Client: Here are my target, a STAS domain-containing protein from Tenacibaculum (possibly just one domain of it), and my starting nanobody.

Target: MALQITEKNGVFYLHGKINTSTVIPFTTHFEYMITQNKKVTINIDHVIEIDRDGLKAMKKLTYIASENHKVFLIIGYGCKDIYDDFNSSQVA

Starting design: EVQLVESGGGLVQPGRSLTLSCAASGSISSTDLMGWYRQAPGKQRELVAAIVGRVTSYADSVKGRFTISRDNAKNSIYLQMNSLRPEDTALYYCARWDTSSIEVAYWGQGTQVTVSS

A model of the two together, with the target as the first chain:
Amino acid sequence: MALQITEKNGVFYLHGKINTSTVIPFTTHFEYMITQNKKVTINIDHVIEIDRDGLKAMKKLTYIASENHKVFLIIGYGCKDIYDDFNSSQVA
Amino acid sequence: EVQLVESGGGLVQPGRSLTLSCAASGSISSTDLMGWYRQAPGKQRELVAAIVGRVTSYADSVKGRFTISRDNAKNSIYLQMNSLRPEDTALYYCARWDTSSIEVAYWGQGTQVTVSS
């Protein structure tokens, strides 16, 4: 599977890849979840690949949530590197 | 079980418009993630547009030109394609994703769009 999503206790657990092939349905799904919830949390412990398109999508989702007075939170192994990348001028 | 049937393809001149339709045999819900893929000759199948609820997303190559929409009363989704270009030539597939994964669970048979003078 390219990307699997399961939900447990209000957290969405991601397995697989967030890349060019999965990024549009990933973004569409979670943007919808943001319209339905005050807070959307994803756990990336089992995400084995995040490419530049994936990083851009996560930054977009975080921004969309913030603009609507909501929260899109990334947790799990490697999330610090993702947040550090959000502060980089080179995130495309 | 869901069956997806596309229609509306054809031969058109550059700059013109087409609307593709995808009819589902079972009920579709606003919570179903659905979309359109296309495959040009010699290329990999690529996602063009996706929709769930009122949320839409588009590939960069079609932003501003294509619009995806849903009509739950008709169990259908649509792709309005404006300002068509020769590079939009492809077989267009309707898709519905599985609710537990970002993997297409149901594919249509495809409808051919050819943009040529």

How does the nanobody sit?

Consultant: All structures and outcomes here are computed, and none is confirmed by experiment. Numbering is sequential along each chain, with no antibody scheme.

The binder covers a target helix and a neighboring strand. At one end of the helix, its framework Leu47 rests on target Ile24 and Pro25. Its CDR1 Leu33 meets target Pro25 and Thr28. In CDR2, Ala50, Val52 and Val55 surround target Thr28, and Ser57 hydrogen bonds to it. Both valines also reach target Tyr32, and Val55 touches target Glu31. In CDR3, Trp97 lies on target Pro25, Ile102 spans target Pro25 and Ile5, and Ser100 forms a backbone hydrogen bond with that strand isoleucine.

Client: Evaluate the effect on affinity of two binder replacements in CDR3, Ser100 to Asp and Glu103 to Ala.

Consultant: Predicted affinity decreases. Ser100 bonds to the target strand, while Glu103 only grazes target Met1. The new design cannot be placed reliably, so contacts cannot explain the loss or assign it to either replacement.

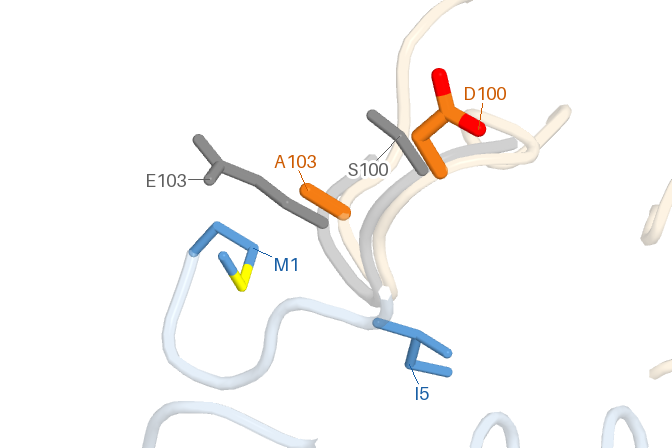
Binder Ser100 to Asp and Glu103 to Ala near target Met1 and Ile5, with old side chains gray, new ones orange and target residues blue. In every panel, a dashed line is a polar contact in that particular model; the text follows the consensus of the predictions, so the two can differ.

Client: Imagine the starting design with only Ile51 to Ser in CDR2 and Glu103 to Phe. How would it compare?

Consultant: Lower affinity is predicted. Ile51 scarcely reaches target Thr28, and Glu103 is similarly peripheral. Losing a hydrophobic side chain might unsettle CDR2, but without a dependable pose that is conjecture.

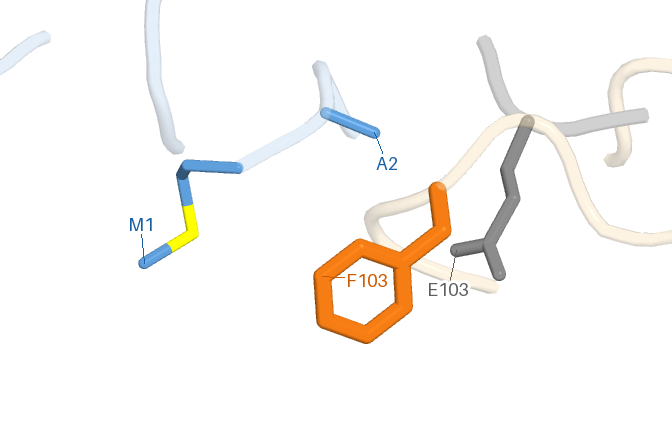
Binder Glu103 to Phe, with target Met1 and Ala2.

Client: How does Gly53 to Trp in CDR2, with Ile102 to Leu, change affinity?

Consultant: It is predicted to stay about the same, so neither is kept. Gly53 hardly meets target Tyr32, whereas tryptophan lies against Tyr32 and Thr35. Leu102 retains target Ile5 and Pro25 and adds Phe26 and His29. More contact brings no net benefit here.

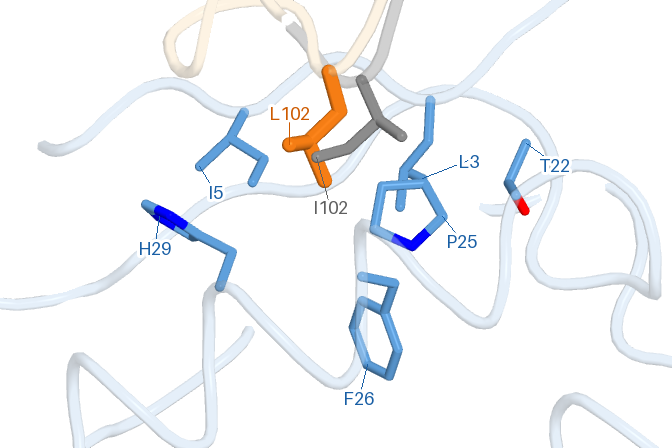
Binder Ile102 to Leu, with target Ile5, Pro25, Phe26 and His29.

Client: Evaluate Val55 to Ala on its own.

Consultant: Predicted affinity decreases. Valine covers target Thr28, Glu31 and Tyr32. Alanine's single methyl is probably too small to span those helix turns, though its placement is uncertain.

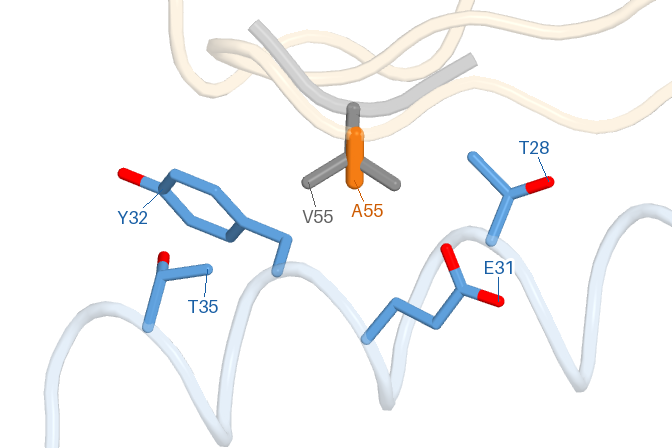
Binder Val55 to Ala, with target Thr28, Glu31, Tyr32 and Thr35.

Client: Suppose the only differences are Val52 to Tyr and Ile102 to Thr.

Consultant: Expected affinity is lower, and no trustworthy pose emerges. Tyrosine might crowd valine's spot by target Thr28 and Tyr32, or threonine might be too small and polar for target Ile5 and Pro25. This design cannot separate the two.

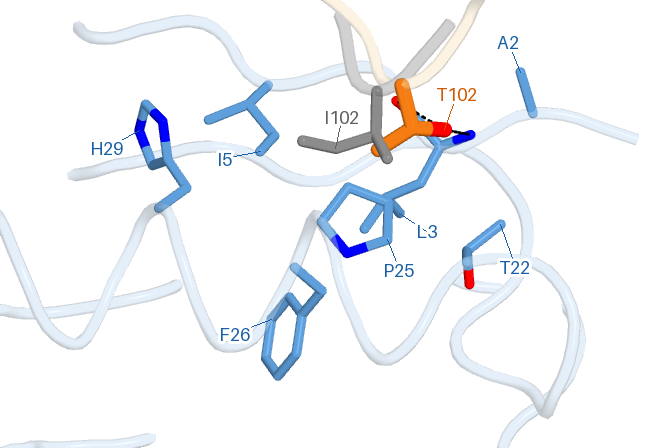
Binder Ile102 to Thr, with target Leu3, Ile5, Pro25 and Phe26.

Client: What does Ser100 to Gln do?

Consultant: It probably leaves affinity unchanged, according to the prediction. Serine bonds to target Ile5 through its backbone, which glutamine could also do, although the new pose is too uncertain to tell. The starting design remains the best so far.

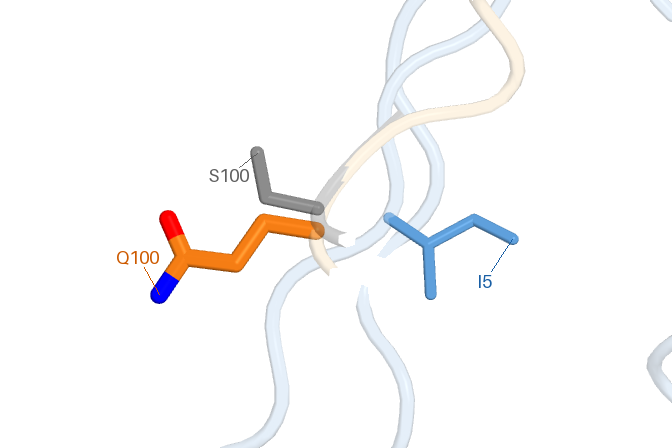
Binder Ser100 to Gln, with target Ile5.

Client: Evaluate the effect of Val52 to Lys.

Consultant: Predicted affinity increases, making this the best design so far. Valine touches target Thr28 and Tyr32, while lysine lies against His29 and Tyr32. Binder Thr31 in CDR1 now meets that tyrosine too. Lysine's long, flexible chain may suit these rings while leaving its charge exposed to water.

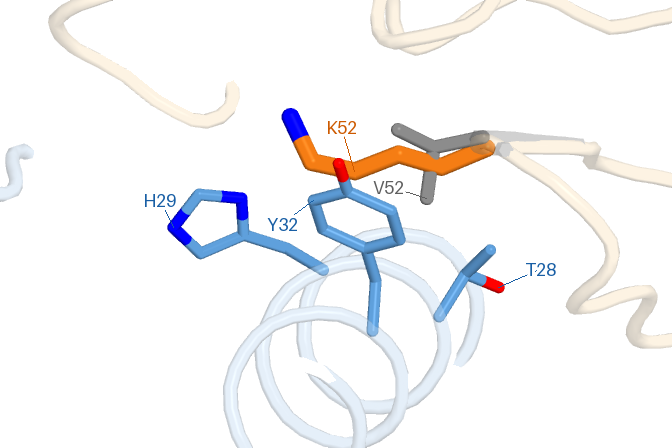
Binder Val52 to Lys, with target Thr28, His29 and Tyr32.

Client: Keeping Lys52, imagine adding Trp97 to Asp and Glu103 to Phe.

Consultant: Predicted affinity is far lower. Beforehand, Trp97 covers target Pro25 and Glu103 rests on target Ala2. A small, charged aspartate seems a poor substitute for a ring against proline, but the new arrangement is unresolved and Phe103 may share the blame.

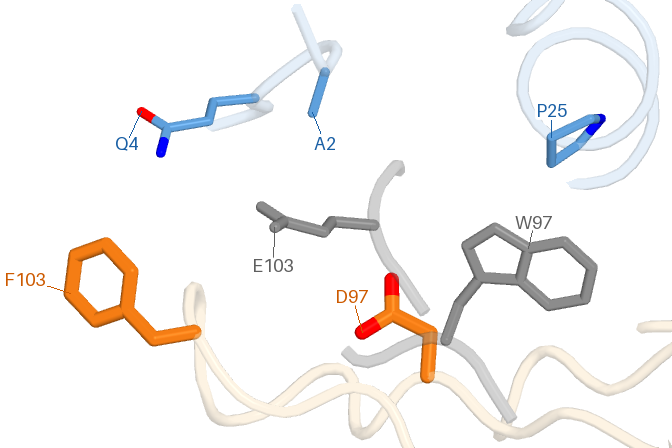
Binder Trp97 to Asp and Glu103 to Phe, laid onto the earlier pose, with target Ala2, Gln4 and Pro25.

Client: How do Val55 to Leu and Ser100 to Phe change affinity?

Consultant: They are predicted to lower it sharply. Leucine branches farther out than valine and might fit target Thr28, Glu31 and Tyr32 poorly, or phenylalanine might disturb the loop at target Ile5. With no reliable pose, the cause stays open.

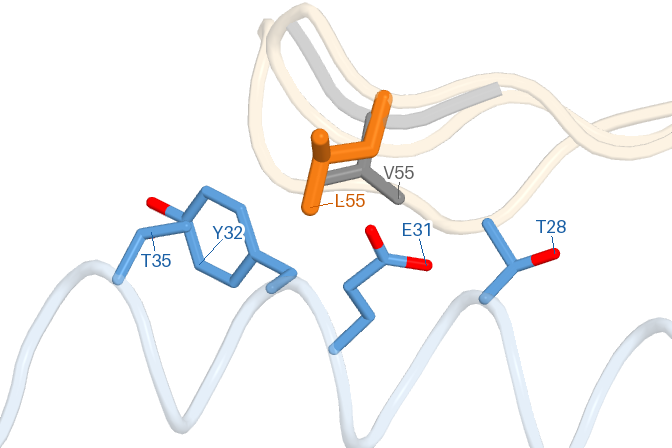
Binder Val55 to Leu, with target Thr28, Glu31, Tyr32 and Thr35.

Client: Evaluate Ile102 to Leu alone, on the Lys52 design.

Consultant: Predicted affinity increases, and Leu102 is carried forward. It keeps isoleucine's backbone hydrogen bond to target Leu3 and its packing against Leu3, Ile5, Pro25 and Phe26, and adds His29. Binder Glu103 loses target Ala2. Leucine's shape probably fits better between strand and helix. Earlier, Trp53 may have masked this benefit, or it may depend on Lys52.

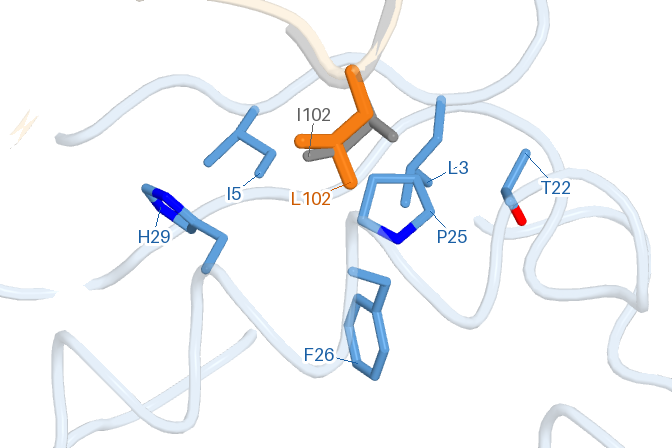
Binder Ile102 to Leu, with target Leu3, Ile5, Pro25, Phe26 and His29.

Client: Imagine that design differing only by Val55 to Lys.

Consultant: Its modelled affinity is lower. Lysine keeps target Glu31 and Tyr32 and reaches Thr35, but gives up Thr28. Compact nonpolar packing seems to matter more here than a positive charge beside the glutamate.

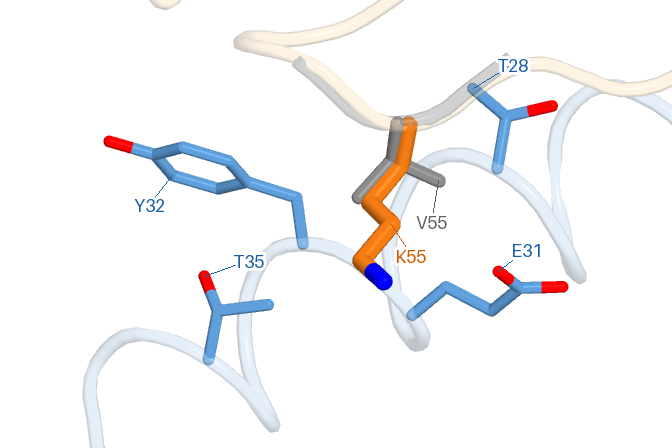
Binder Val55 to Lys, with target Thr28, Glu31, Tyr32 and Thr35.

Client: How do Val55 to Ile and Trp97 to Phe change affinity?

Consultant: They are predicted to raise it, and both join Lys52 and Leu102 in the best design so far. Isoleucine, branched like valine but longer, reaches target Thr35 while retaining Thr28, Glu31 and Tyr32. Phenylalanine keeps a ring on target Pro25. Binder Leu102 loses its bond and packing with target Leu3. Neither replacement can be credited separately.

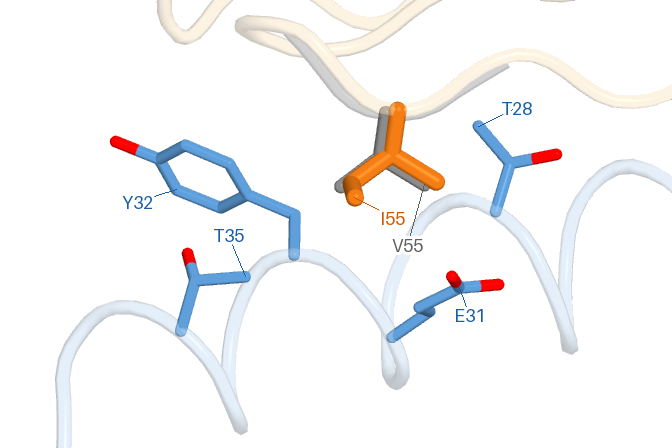
Binder Val55 to Ile, with target Thr28, Glu31, Tyr32 and Thr35.

Client: Evaluate returning Lys52 to Val.

Consultant: Predicted affinity decreases. Valine keeps target Tyr32 but trades His29 for Thr28. Binder Thr99 in CDR3 picks up the histidine, apparently without compensating, so lysine stays.

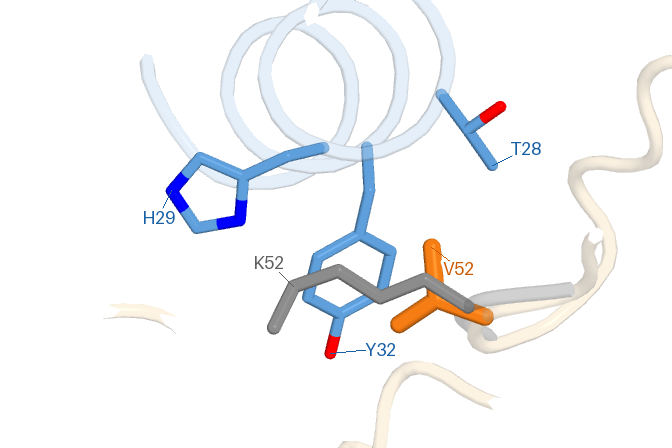
Binder Lys52 to Val, with target Thr28, His29 and Tyr32.

Client: How would the best design so far fare with Ser100 to Tyr?

Consultant: Computed affinity is comparable, and serine stays. Tyrosine loses the backbone bond to target Ile5 and only brushes Gln4 and Ile5. However, binder Ser101 now meets target Gln4, and Leu102 regains its bond and packing with target Leu3. The loop seems to exchange one hold on the strand for another.

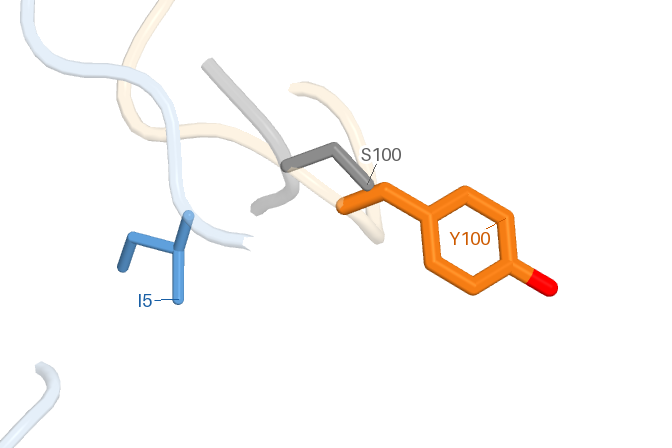
Binder Ser100 to Tyr, with target Ile5.

Client: What do Leu33 to Tyr and Glu103 to Asp do to affinity?

Consultant: The prediction is a large drop. Tyrosine keeps leucine's contacts with target Pro25 and Thr28 and adds a hydrogen bond to the proline's backbone. Glu103 rests on target Ala2 in the best design so far, while the shorter aspartate only skims Ala2 and Leu3. Tyrosine's bulk or that lost packing may be costly, but the contacts do not explain so large a fall.

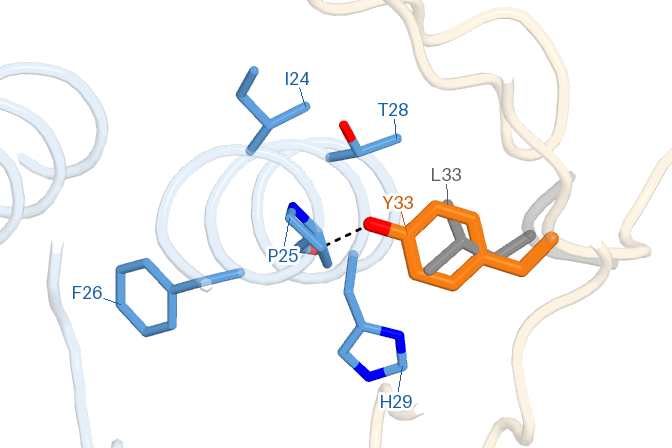
Binder Leu33 to Tyr, with target Ile24, Pro25, Thr28 and His29.

Client: Evaluate the effect of Lys52 to Asp.

Consultant: Predicted affinity decreases greatly, although aspartate keeps target His29 and Tyr32, adds Thr28 and hydrogen bonds to His29. Binder Leu102 loses that histidine and gains target Leu3, while binder Thr99 gains the histidine. Burying a short, charged side chain may cost more than the bond repays, and target Glu31 nearby may disfavor another acid.

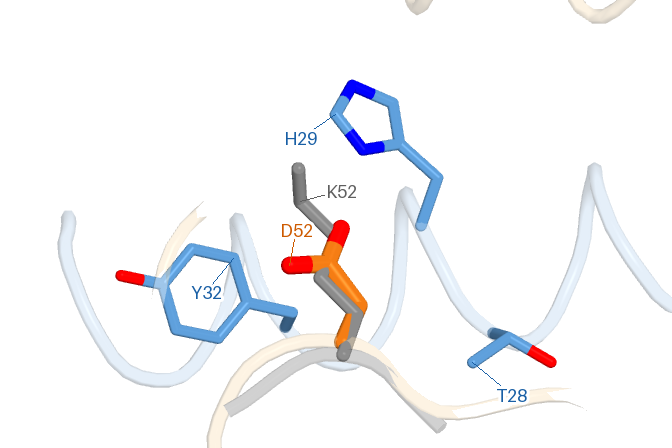
Binder Lys52 to Asp, with target Thr28, His29 and Tyr32.

Client: Imagine Lys52 to Val together with Leu102 to Ile.

Consultant: Expected affinity is far lower. Both positions lose target His29, position 102 also loses target Phe26, and binder Thr31 leaves target Tyr32. Ile102 gains a backbone bond and packing with target Leu3, and binder Ser101 meets target Gln4. The drop exceeds that for Val52 alone, suggesting that leucine's helix contacts outweigh these strand contacts.

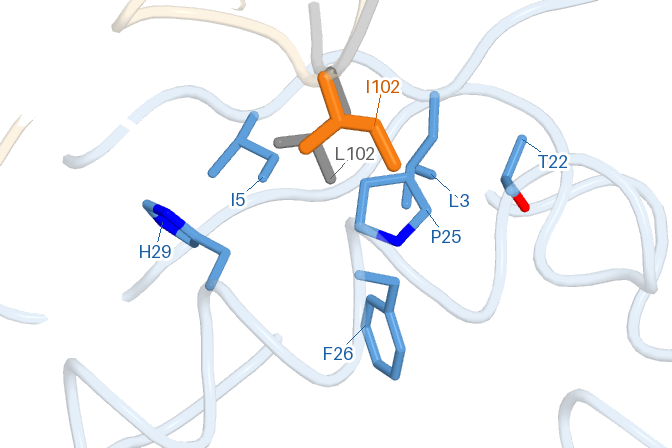
Binder Leu102 to Ile, with target Leu3, Ile5, Pro25, Phe26 and His29.

Client: How does Ser100 to Thr change affinity?

Consultant: Little or no change is predicted, so serine remains. Threonine keeps the bond to target Ile5, as one might expect when only backbone atoms are involved.

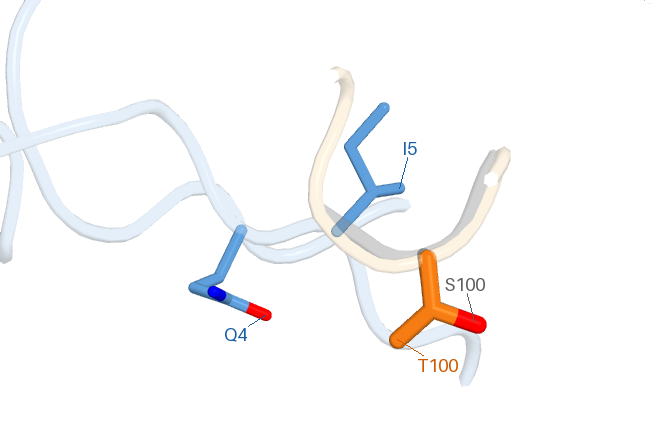
Binder Ser100 to Thr, with target Gln4 and Ile5.

Client: Evaluate Ala50 to Arg with Thr99 to Val.

Consultant: Predicted affinity decreases steeply. Ala50 sits against target Thr28, while Thr99 lies at the fringe of target Ile5 and His29. Arginine may not fit in alanine's space, but the design has no credible placement, and valine's part is unknown.

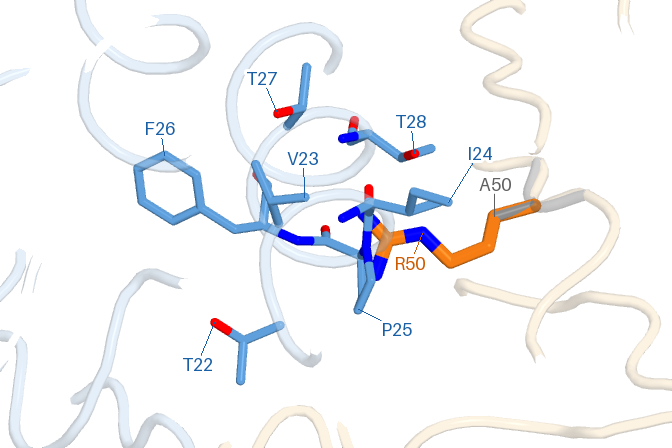
Binder Ala50 to Arg, laid onto the earlier pose, with target Ile24, Pro25, Thr27 and Thr28.

Client: Which design is best overall?

Consultant: The one carrying Val52 to Lys, Val55 to Ile, Trp97 to Phe and Ile102 to Leu. Its predicted affinity is far higher than the starting design's, and its interface is modelled with moderate confidence.

Final design: EVQLVESGGGLVQPGRSLTLSCAASGSISSTDLMGWYRQAPGKQRELVAAIKGRITSYADSVKGRFTISRDNAKNSIYLQMNSLRPEDTALYYCARFDTSSLEVAYWGQGTQVTVSS

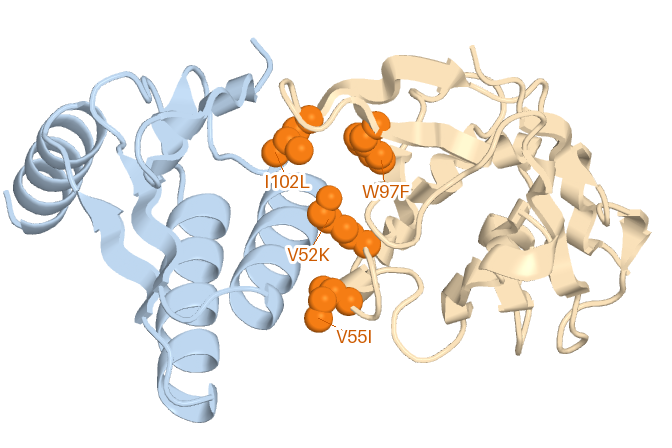
The final complex, with the target pale blue, the binder pale orange and side chains that differ from the start as orange spheres.

Client: What does this target want from a binder?

Consultant: The predictions favor close, largely nonpolar packing along its helix. The clearest preferences are a long lysine at binder position 52, against target His29 and Tyr32, and leucine at 102, among target Ile5, Pro25, Phe26 and His29. At 55 they favor a hydrophobic side chain branched near the backbone, covering target Thr28, Glu31 and Tyr32. An aromatic ring at 97 suits target Pro25, though Ile55 and Phe97 are supported only as a pair.

The favored designs also keep binder Leu33, Leu47, Ala50 and Ser57 around target Pro25 and Thr28, though none is varied alone. Binder position 100 meets the strand through its backbone and tolerates glutamine, threonine or tyrosine.

The predictions argue against aspartate at 52 and against alanine or lysine at 55. Paired replacements also cast doubt on extra bulk at 33 or 50, aspartate at 97 and replacing Glu103. Avoid judging by added contacts alone, since even a new hydrogen bond can accompany much weaker predicted binding.